Substitutions in a nanobody against Leptospira 4a-hydroxytetrahydrobiopterin dehydratase

The target is 4a-hydroxytetrahydrobiopterin dehydratase from Leptospira.

Target sequence: MSANRPQALTPTELEEVLKKLTQWKIVTENQIQKLARELRFKDFKEAFVFLNKVAEISEKFDHHAEIYNTYNFVRILLYTHTKTKITDLDREVAEEIEKLI

Starting nanobody, numbered sequentially along the chain: QVQLVESGGGLVQAGGSLRLSCTASGYISGIILMAWYRQAPGKERELVAAIFPDGATNYADSVKGRFTISRDNTKNTVSLQMDSLKPEDTAVYYCNAIVFLTNLGYVKEFWGQGTQVTVSS

Modelled complex:
Amino acid sequence: MSANRPQALTPTELEEVLKKLTQWKIVTENQIQKLARELRFKDFKEAFVFLNKVAEISEKFDHHAEIYNTYNFVRILLYTHTKTKITDLDREVAEEIEKLI
Amino acid sequence: QVQLVESGGGLVQAGGSLRLSCTASGYISGIILMAWYRQAPGKERELVAAIFPDGATNYADSVKGRFTISRDNTKNTVSLQMDSLKPEDTAVYYCNAIVFLTNLGYVKEFWGQGTQVTVSS
Repeated sequence: MSANRPQALTPTELEEVLKKLTQWKIVTENQIQKLARELRFKDFKEAFVFLNKVAEISEKFDHHAEIYNTYNFVRILLYTHTKTKITDLDREVAEEIEKLI
Repeated sequence: QVQLVESGGGLVQAGGSLRLSCTASGYISGIILMAWYRQAPGKERELVAAIFPDGATNYADSVKGRFTISRDNTKNTVSLQMDSLKPEDTAVYYCNAIVFLTNLGYVKEFWGQGTQVTVSS
């Protein structure tokens, strides 16, 4: 049972996320707020190697980011759809993704 | 409504210093961070420095040791002291604030209009 997970982050928890994940930011799309990471790789092949590793993390947590890729550019967006908010699960997945970089 | 007004940009020779200021009008509570970003012609906007309510700071690697972000709570002002300036620091510098609206867990982001910094060799 996951009734208490995932939970929306408090203001203090959001502050701590931004302090720890310094290359992540909060973006707003259609009034929904998401954790965002933007990356540029050497080429498309390296971008896609990264994306395959993100897929492995996503399956492990059963939590899937919105992914945008064009050539060497990748944008990862995380939020919890059922809550329409950034949650502790989004933080955990973002932390694992940042380890790949 | 919050408005961010930057000042302190200008032309300076390499090795010189500038201090940027950003004053937030009309808003005080709920700030998660204040930051400076910069954007050079043809490049993406990049984080330069951020300061949090507890005084913690983050800096881009390219400016560590040369730039210092600070906050004056009495004037709702954040400043960026830029020392040992290089031509590569030439950019429009933007003030940014992120505010948490407690009623819905909603974050609002504010940007200034930007101030030009030009470093000549």

All structures and outcomes here are computed predictions, with no affinity measured.

Step 1 makes F100E and V107K in the nanobody's CDR3, and predicted binding goes down. Two hydrophobic side chains become charged, but neither the start nor the variant docks reliably, so contacts cannot explain the drop.

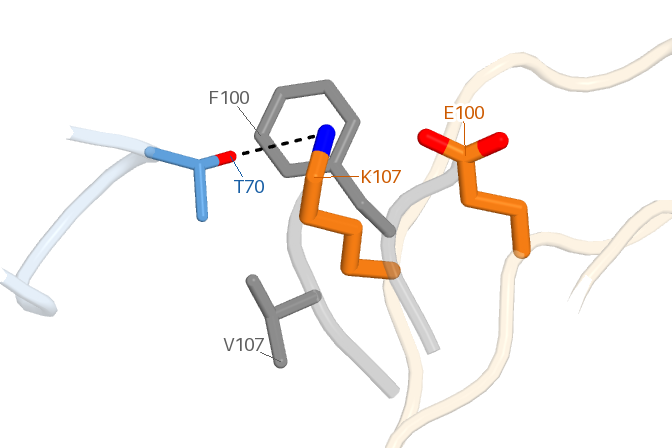
V107K and F100E near target Thr70, with the old binder overlaid on the new pose, old side chains in gray, new ones in orange and target residues in blue. Here and below, any dashes link polar atoms that lie close in one sampled model; the discussion ignores those that don't recur across predictions.

Step 2 tries F52Y in CDR2 and E109L in CDR3 on the start, and recognition of the target is expected to deteriorate. One adds a hydroxyl and the other removes a charge, with the placement still too uncertain to interpret.

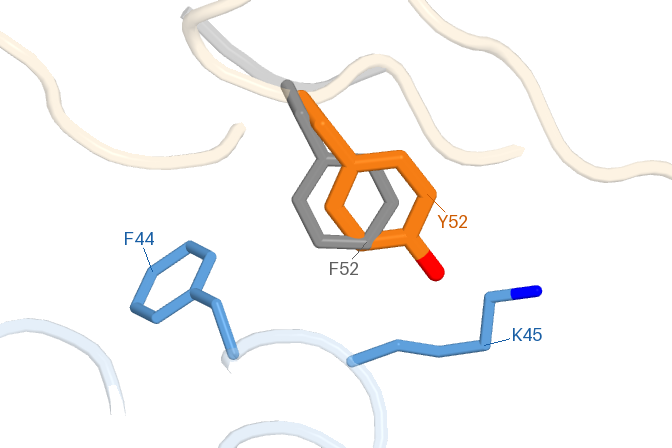
F52Y near target Phe44 and Lys45, with the old binder overlaid on the new pose.

Step 3 pairs Y106I with K108S in CDR3, which the model estimates to diminish binding. The loop gives up an aromatic ring and a positive charge, and again no dependable complex emerges.

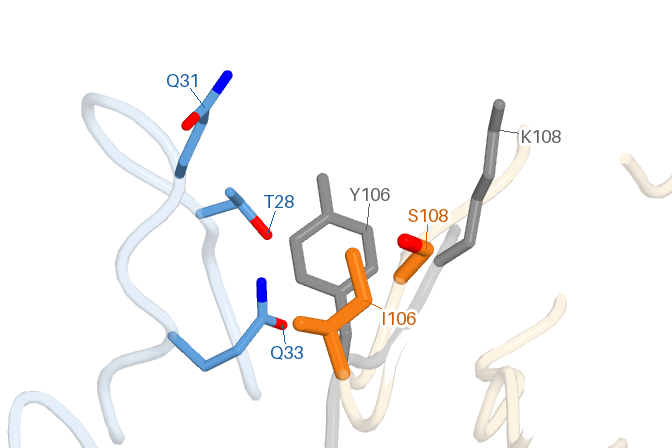
Y106I and K108S with target Thr28, Gln31 and Gln33.

Step 4 combines F52Y, F100I and L104M, and modeling suggests that the binder loses affinity. These positions stay largely hydrophobic and the docking stays unresolved. The start remains the best design so far.

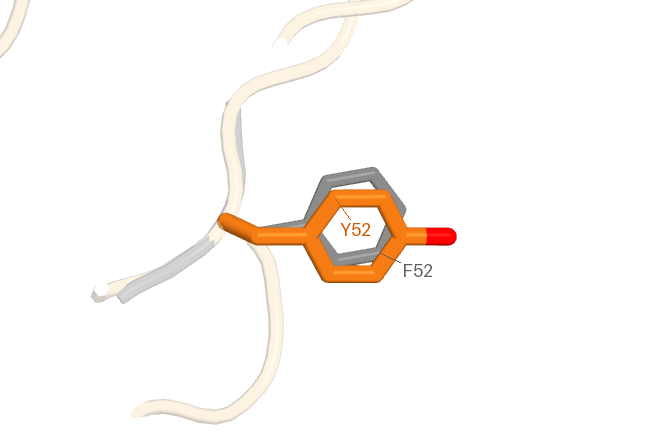
F52Y with the old binder overlaid on the new pose and no target residue close enough to draw.

Step 5 brings P53S in CDR2 and L104D in CDR3, a change predicted to enhance affinity. A credible complex now appears. Binder Ser53 hydrogen bonds to target Glu15 through both backbone and side chain, while Asp104 only grazes target Lys85. Proline has neither a backbone NH nor a hydroxyl to offer a carboxylate, so serine is the likelier contributor, though it is not tested alone. Both substitutions carry forward.

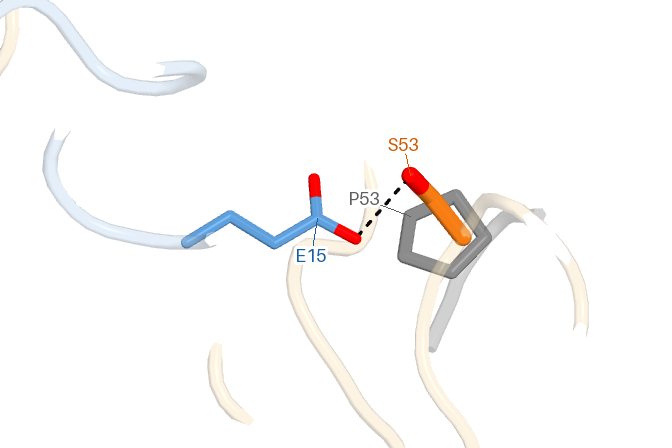
P53S with target Glu15.

Step 6 adds F100W and T102E in CDR3, and predicted binding goes up. Binder Trp100 rests against target Pro11 as phenylalanine did, and its larger ring may cover the proline better. Position 102 has no lasting contact before or after. Elsewhere, binder Tyr37, Ile98 and Tyr106 gain contact with target Lys25, Ile26 and Lys85, respectively, while Val107 loses a backbone hydrogen bond to target Gln33. The pair is kept.

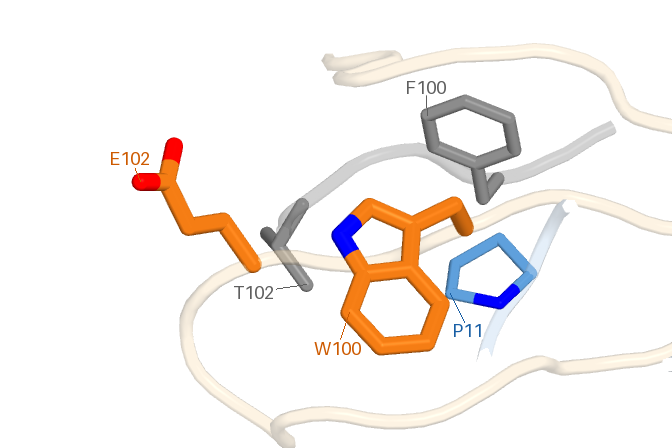
F100W and T102E with target Pro11.

Step 7 makes A56L in CDR2 and I98L in CDR3, and recognition is expected to worsen. Binder Leu56 lies against target Lys19, which alanine hardly reached, but Leu98 only brushes target Leu18 and Ile26, where isoleucine sat firmly on Ile26. Binder Val107 regains its bond to target Gln33, yet Leu33, Tyr37 and Tyr106 lose packing against target Leu18, Lys25 and Gln33, respectively. This looser fit may outweigh the gains.

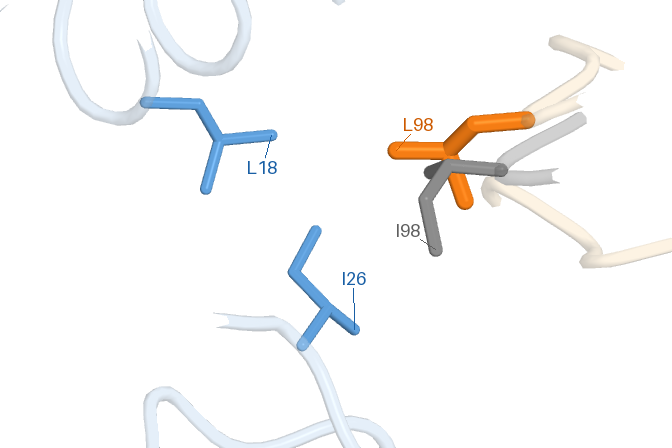
I98L with target Leu18 and Ile26.

Step 8 tries A56D and I98V, which the model estimates to weaken binding. Binder Asp56 forms a salt bridge with target Lys19, a natural charge match, but the shorter Val98 no longer reaches target Ile26. Binder Trp100 and Val107 gain packing, while Ile32, Tyr37 and Tyr106 lose some. Position 98 is a plausible culprit, without being isolated. The step 6 design remains the best design so far.

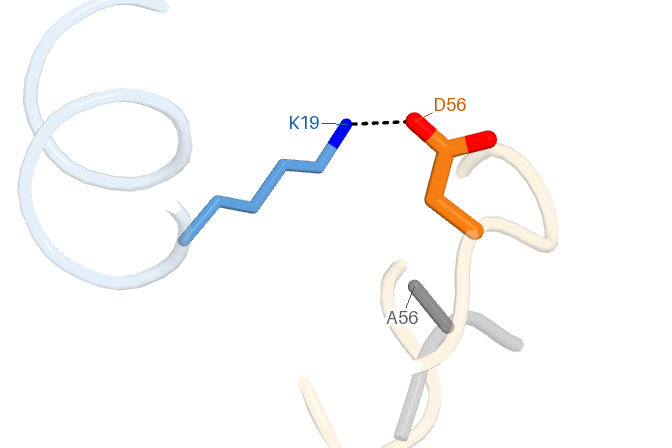
A56D with target Lys19.

Step 9 pairs N58R in CDR2 with Y106L, and the modeled binder loses affinity. Binder Arg58 keeps asparagine's contact with target Thr22 and adds hydrogen bonds to the backbone of target Leu18 and Lys19. Binder Tyr106 had nestled against target Gln33, Lys85 and Ile86 and hydrogen bonded to the Ile86 backbone, whereas leucine just skims Gln33 and Lys85. Losing the ring and hydroxyl probably costs more than arginine returns.

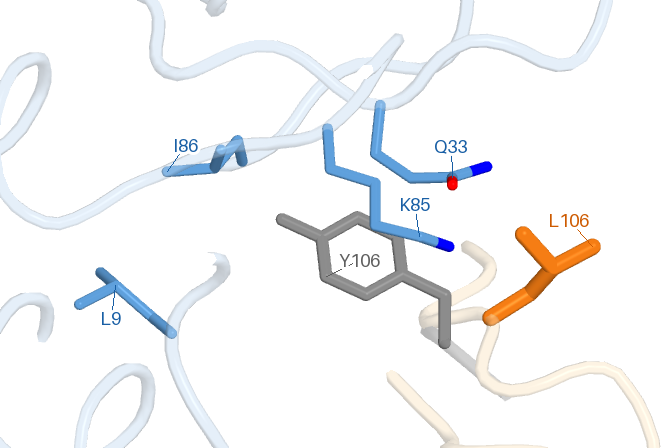
Y106L with target Leu9, Gln33, Lys85 and Ile86.

Step 10 makes Y106F and V107L, a change predicted to reduce affinity sharply. The complex is no longer reliably placed. Phenylalanine lacks the hydroxyl that lets tyrosine hydrogen bond, and leucine adds bulk where binder Val107 met target Leu14. Either could be responsible.

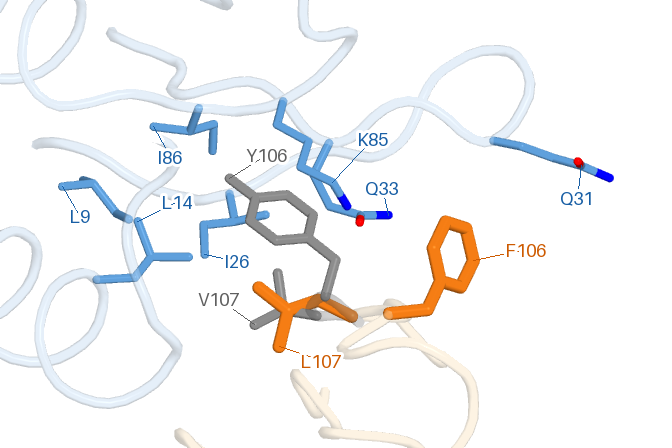
Y106F and V107L with target Leu9, Leu14, Ile26, Gln31, Gln33, Lys85 and Ile86.

Step 11 introduces F52A and Y106G, and predicted binding falls steeply. The docking again becomes uncertain. Binder Phe52 had lain across target Glu15, Leu18 and Lys19, and Tyr106 against target Gln33, Lys85 and Ile86. Removing both rings presumably strips support from CDR2 and CDR3 at once.

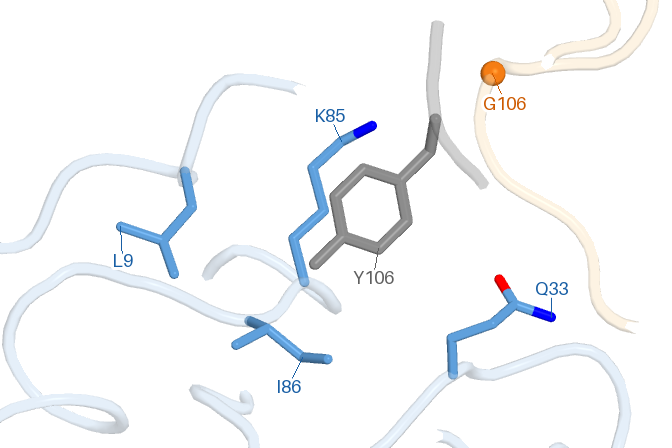
Y106G with target Leu9, Gln33, Lys85 and Ile86, the variant overlaid on the earlier design's pose.

Step 12 combines I32M in CDR1 with A56D and D104I, and recognition is expected to improve. At binder position 32, the flexible methionine keeps contact with target Glu15 and trades Pro11 for the hydrophobic Leu14. Binder Asp56 again pairs with target Lys19, and position 104 gives up only its faint contact with target Lys85. Binder Asn58 gains a hydrogen bond to the target's Lys19 backbone, and Val107 takes over from Ile98 against target Ile26. Binder Asp54 comes near the like-charged target Glu16, while Glu44 moves away from target Glu38. Since A56D also featured in step 8, its salt bridge is evidently no guarantee of a gain. All three substitutions carry forward.

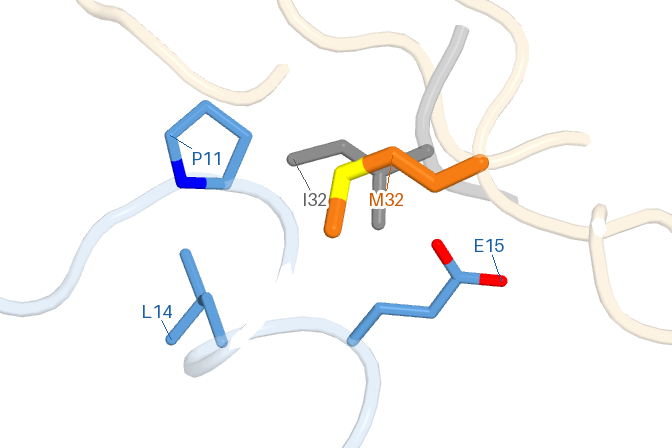
I32M with target Pro11, Leu14 and Glu15.

Step 13 tries D56Q, I98Y and V107M, and the model estimates that binding is about unchanged. Binder Gln56 stays against target Lys19 but cannot form the salt bridge. Binder Tyr98 reaches target Leu18 and Ile26 and hydrogen bonds to the Ile26 backbone, where isoleucine now only grazed Leu18. Binder Met107 shifts from target Ile26 to Pro11 and Leu14, keeping the backbone bond to target Gln33. Binder Glu109 gains a salt bridge with target Lys25, but Met32 and Phe52 lose target Leu14 and Leu18, respectively. Gains and losses appear to cancel, and the step 12 design stays the best design so far.

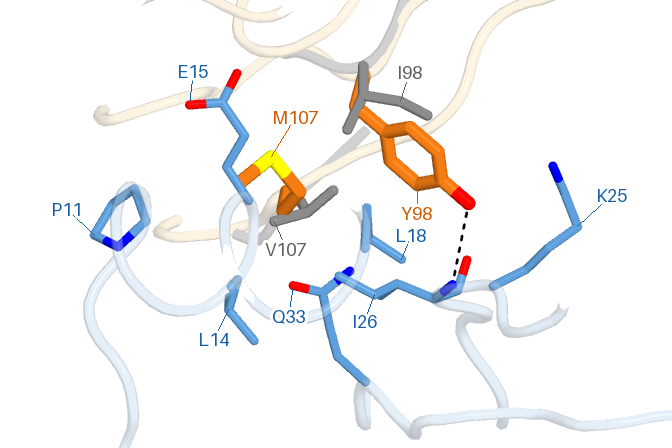
V107M and I98Y with target Pro11, Leu14, Glu15, Leu18, Lys25, Ile26 and Gln33.

Step 14 makes L33M in CDR1 and G105Y in CDR3, and modeling suggests a large loss of affinity. Binder Leu33 had sat against target Leu18, and methionine does not hold that contact. Binder Tyr105, for all its bulk, engages target Lys85 as weakly as glycine did. The lost leucine contact is a likely cause, although replacing glycine could also strain the loop.

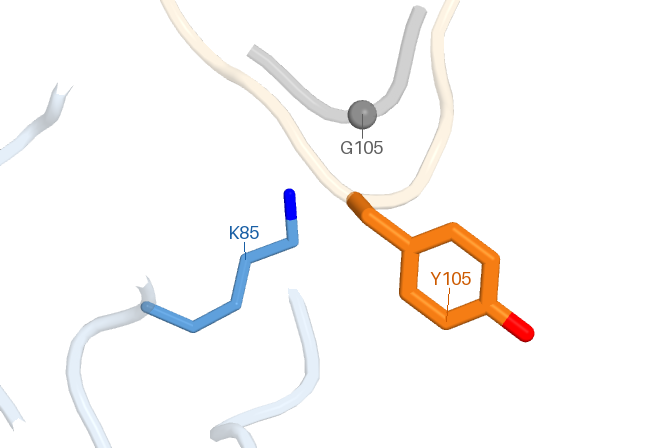
G105Y with target Lys85.

Step 15 pairs M32L with Y106R, a change predicted to be strongly affinity-reducing. Binder Leu32 keeps target Glu15 but slips from Leu14 back to Pro11. Binder Tyr106, lying in this design against target Thr28 and Gln33, gives way to an arginine that merely brushes target Gln31. Binder Asn58 loses its bond to target Lys19, and Val107 moves from target Ile26 to Leu14. A flexible, charged chain seems a poor stand-in for the flat ring.

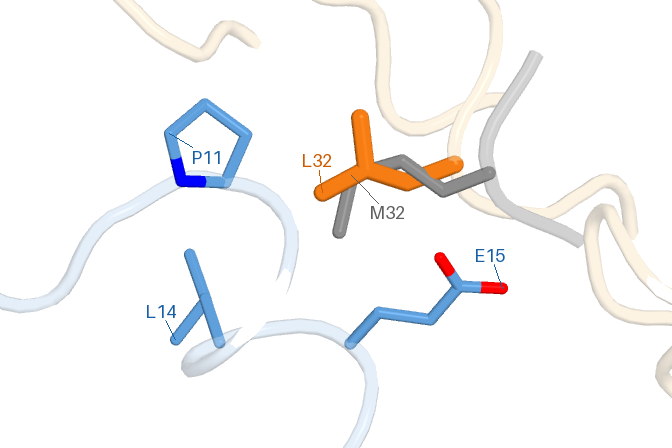
M32L with target Pro11, Leu14 and Glu15.

Step 16 brings L101D and G105E in CDR3, and predicted binding rises. Binder Glu105 forms a salt bridge with target Lys85, supplying the opposite charge that both glycine and tyrosine lack. Position 101 has no persistent target contact as either leucine or aspartate. The bridge is the simplest explanation, though an indirect effect of Asp101 is possible. Both are kept.

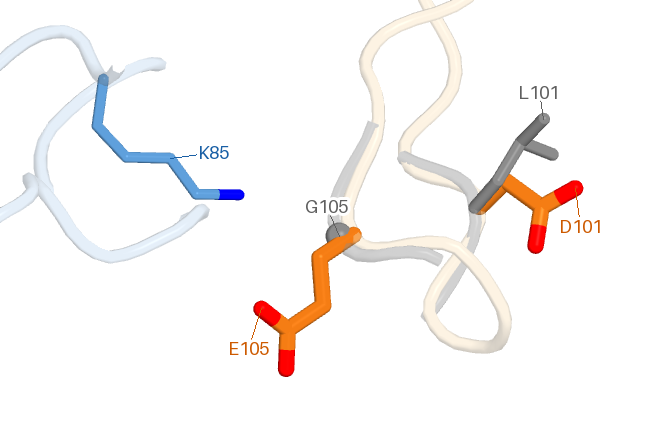
G105E and L101D with target Lys85.

Step 17 combines L33V, N58D and Y106N, and recognition is expected to deteriorate greatly. The nanobody docks differently. Binder residue 33 leaves target Leu18 for target Ile32, and residue 58 loses its bond to the target's Lys19 backbone and only grazes target Gln31. Binder Asn106 has no lasting contact, whereas tyrosine lay against target Gln31 and Gln33 and bonded to the Gln31 backbone. With CDR1, CDR2 and CDR3 all disturbed, no single substitution can be blamed.

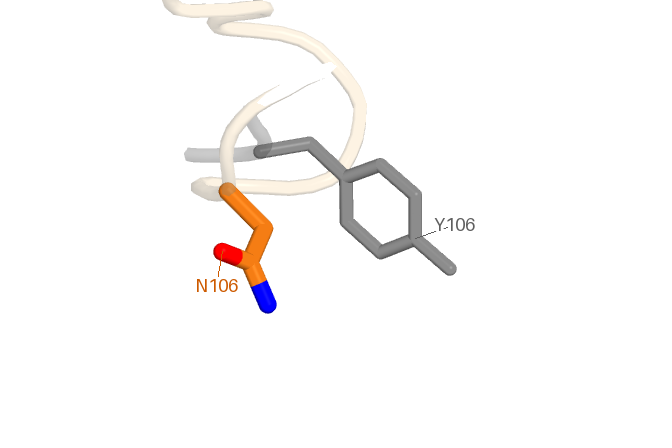
Y106N with the old binder overlaid on the new pose and no target residue close enough to draw.

The best design overall comes from step 16 and carries I32M, P53S, A56D, F100W, L101D, T102E, L104I and G105E. It is predicted to bind far better than the start, with moderate confidence in the modeled interface.

Final sequence: QVQLVESGGGLVQAGGSLRLSCTASGYISGIMLMAWYRQAPGKERELVAAIFSDGDTNYADSVKGRFTISRDNTKNTVSLQMDSLKPEDTAVYYCNAIVWDENIEYVKEFWGQGTQVTVSS

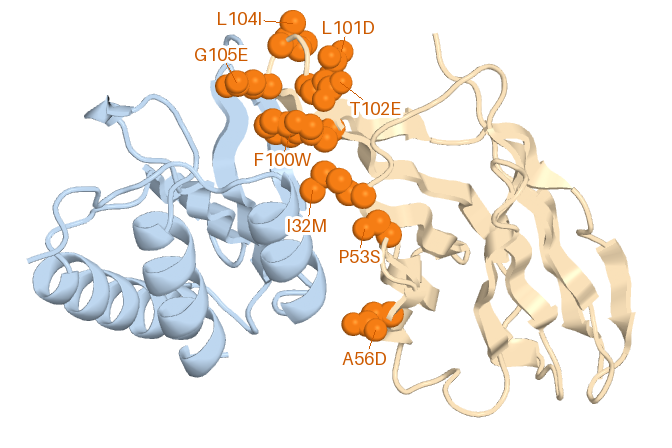
The whole final complex, with the target in pale blue, the binder in pale orange and side chains that differ from the start as orange spheres.

The predictions favor a binder that covers the target's helical face from Pro11 to Lys19 with hydrophobic side chains, here Met32 on Leu14, Leu33 on Leu18, Phe52 across Glu15, Leu18 and Lys19, and Trp100 on Pro11 and Leu14. Around this patch they favor matched polar groups: binder Ser53 donating hydrogen bonds to target Glu15, Asn58 bonding to the target's Lys19 backbone, and acidic Asp54 and Asp56 facing that lysine, although Asp54 also sits near target Glu15 and Glu16. Binder Glu105 pairs with target Lys85, and framework Glu44 with target Arg40. Toward the target's strands, they favor tyrosine at binder position 106, against Gln31 and Gln33, and a hydrophobic residue at 107, where valine meets Ile26 and bonds through its backbone to Gln33. Binder positions 101, 102 and 104 make no steady contact in this design.

The predictions argue against replacing binder Tyr106, Leu33 or Phe52, since every variant that does so fares worse, and against leucine or valine at position 98. Each of those substitutions comes with others, so these are patterns across steps, and they suggest that a new salt bridge or hydrogen bond may not repay the loss of existing packing.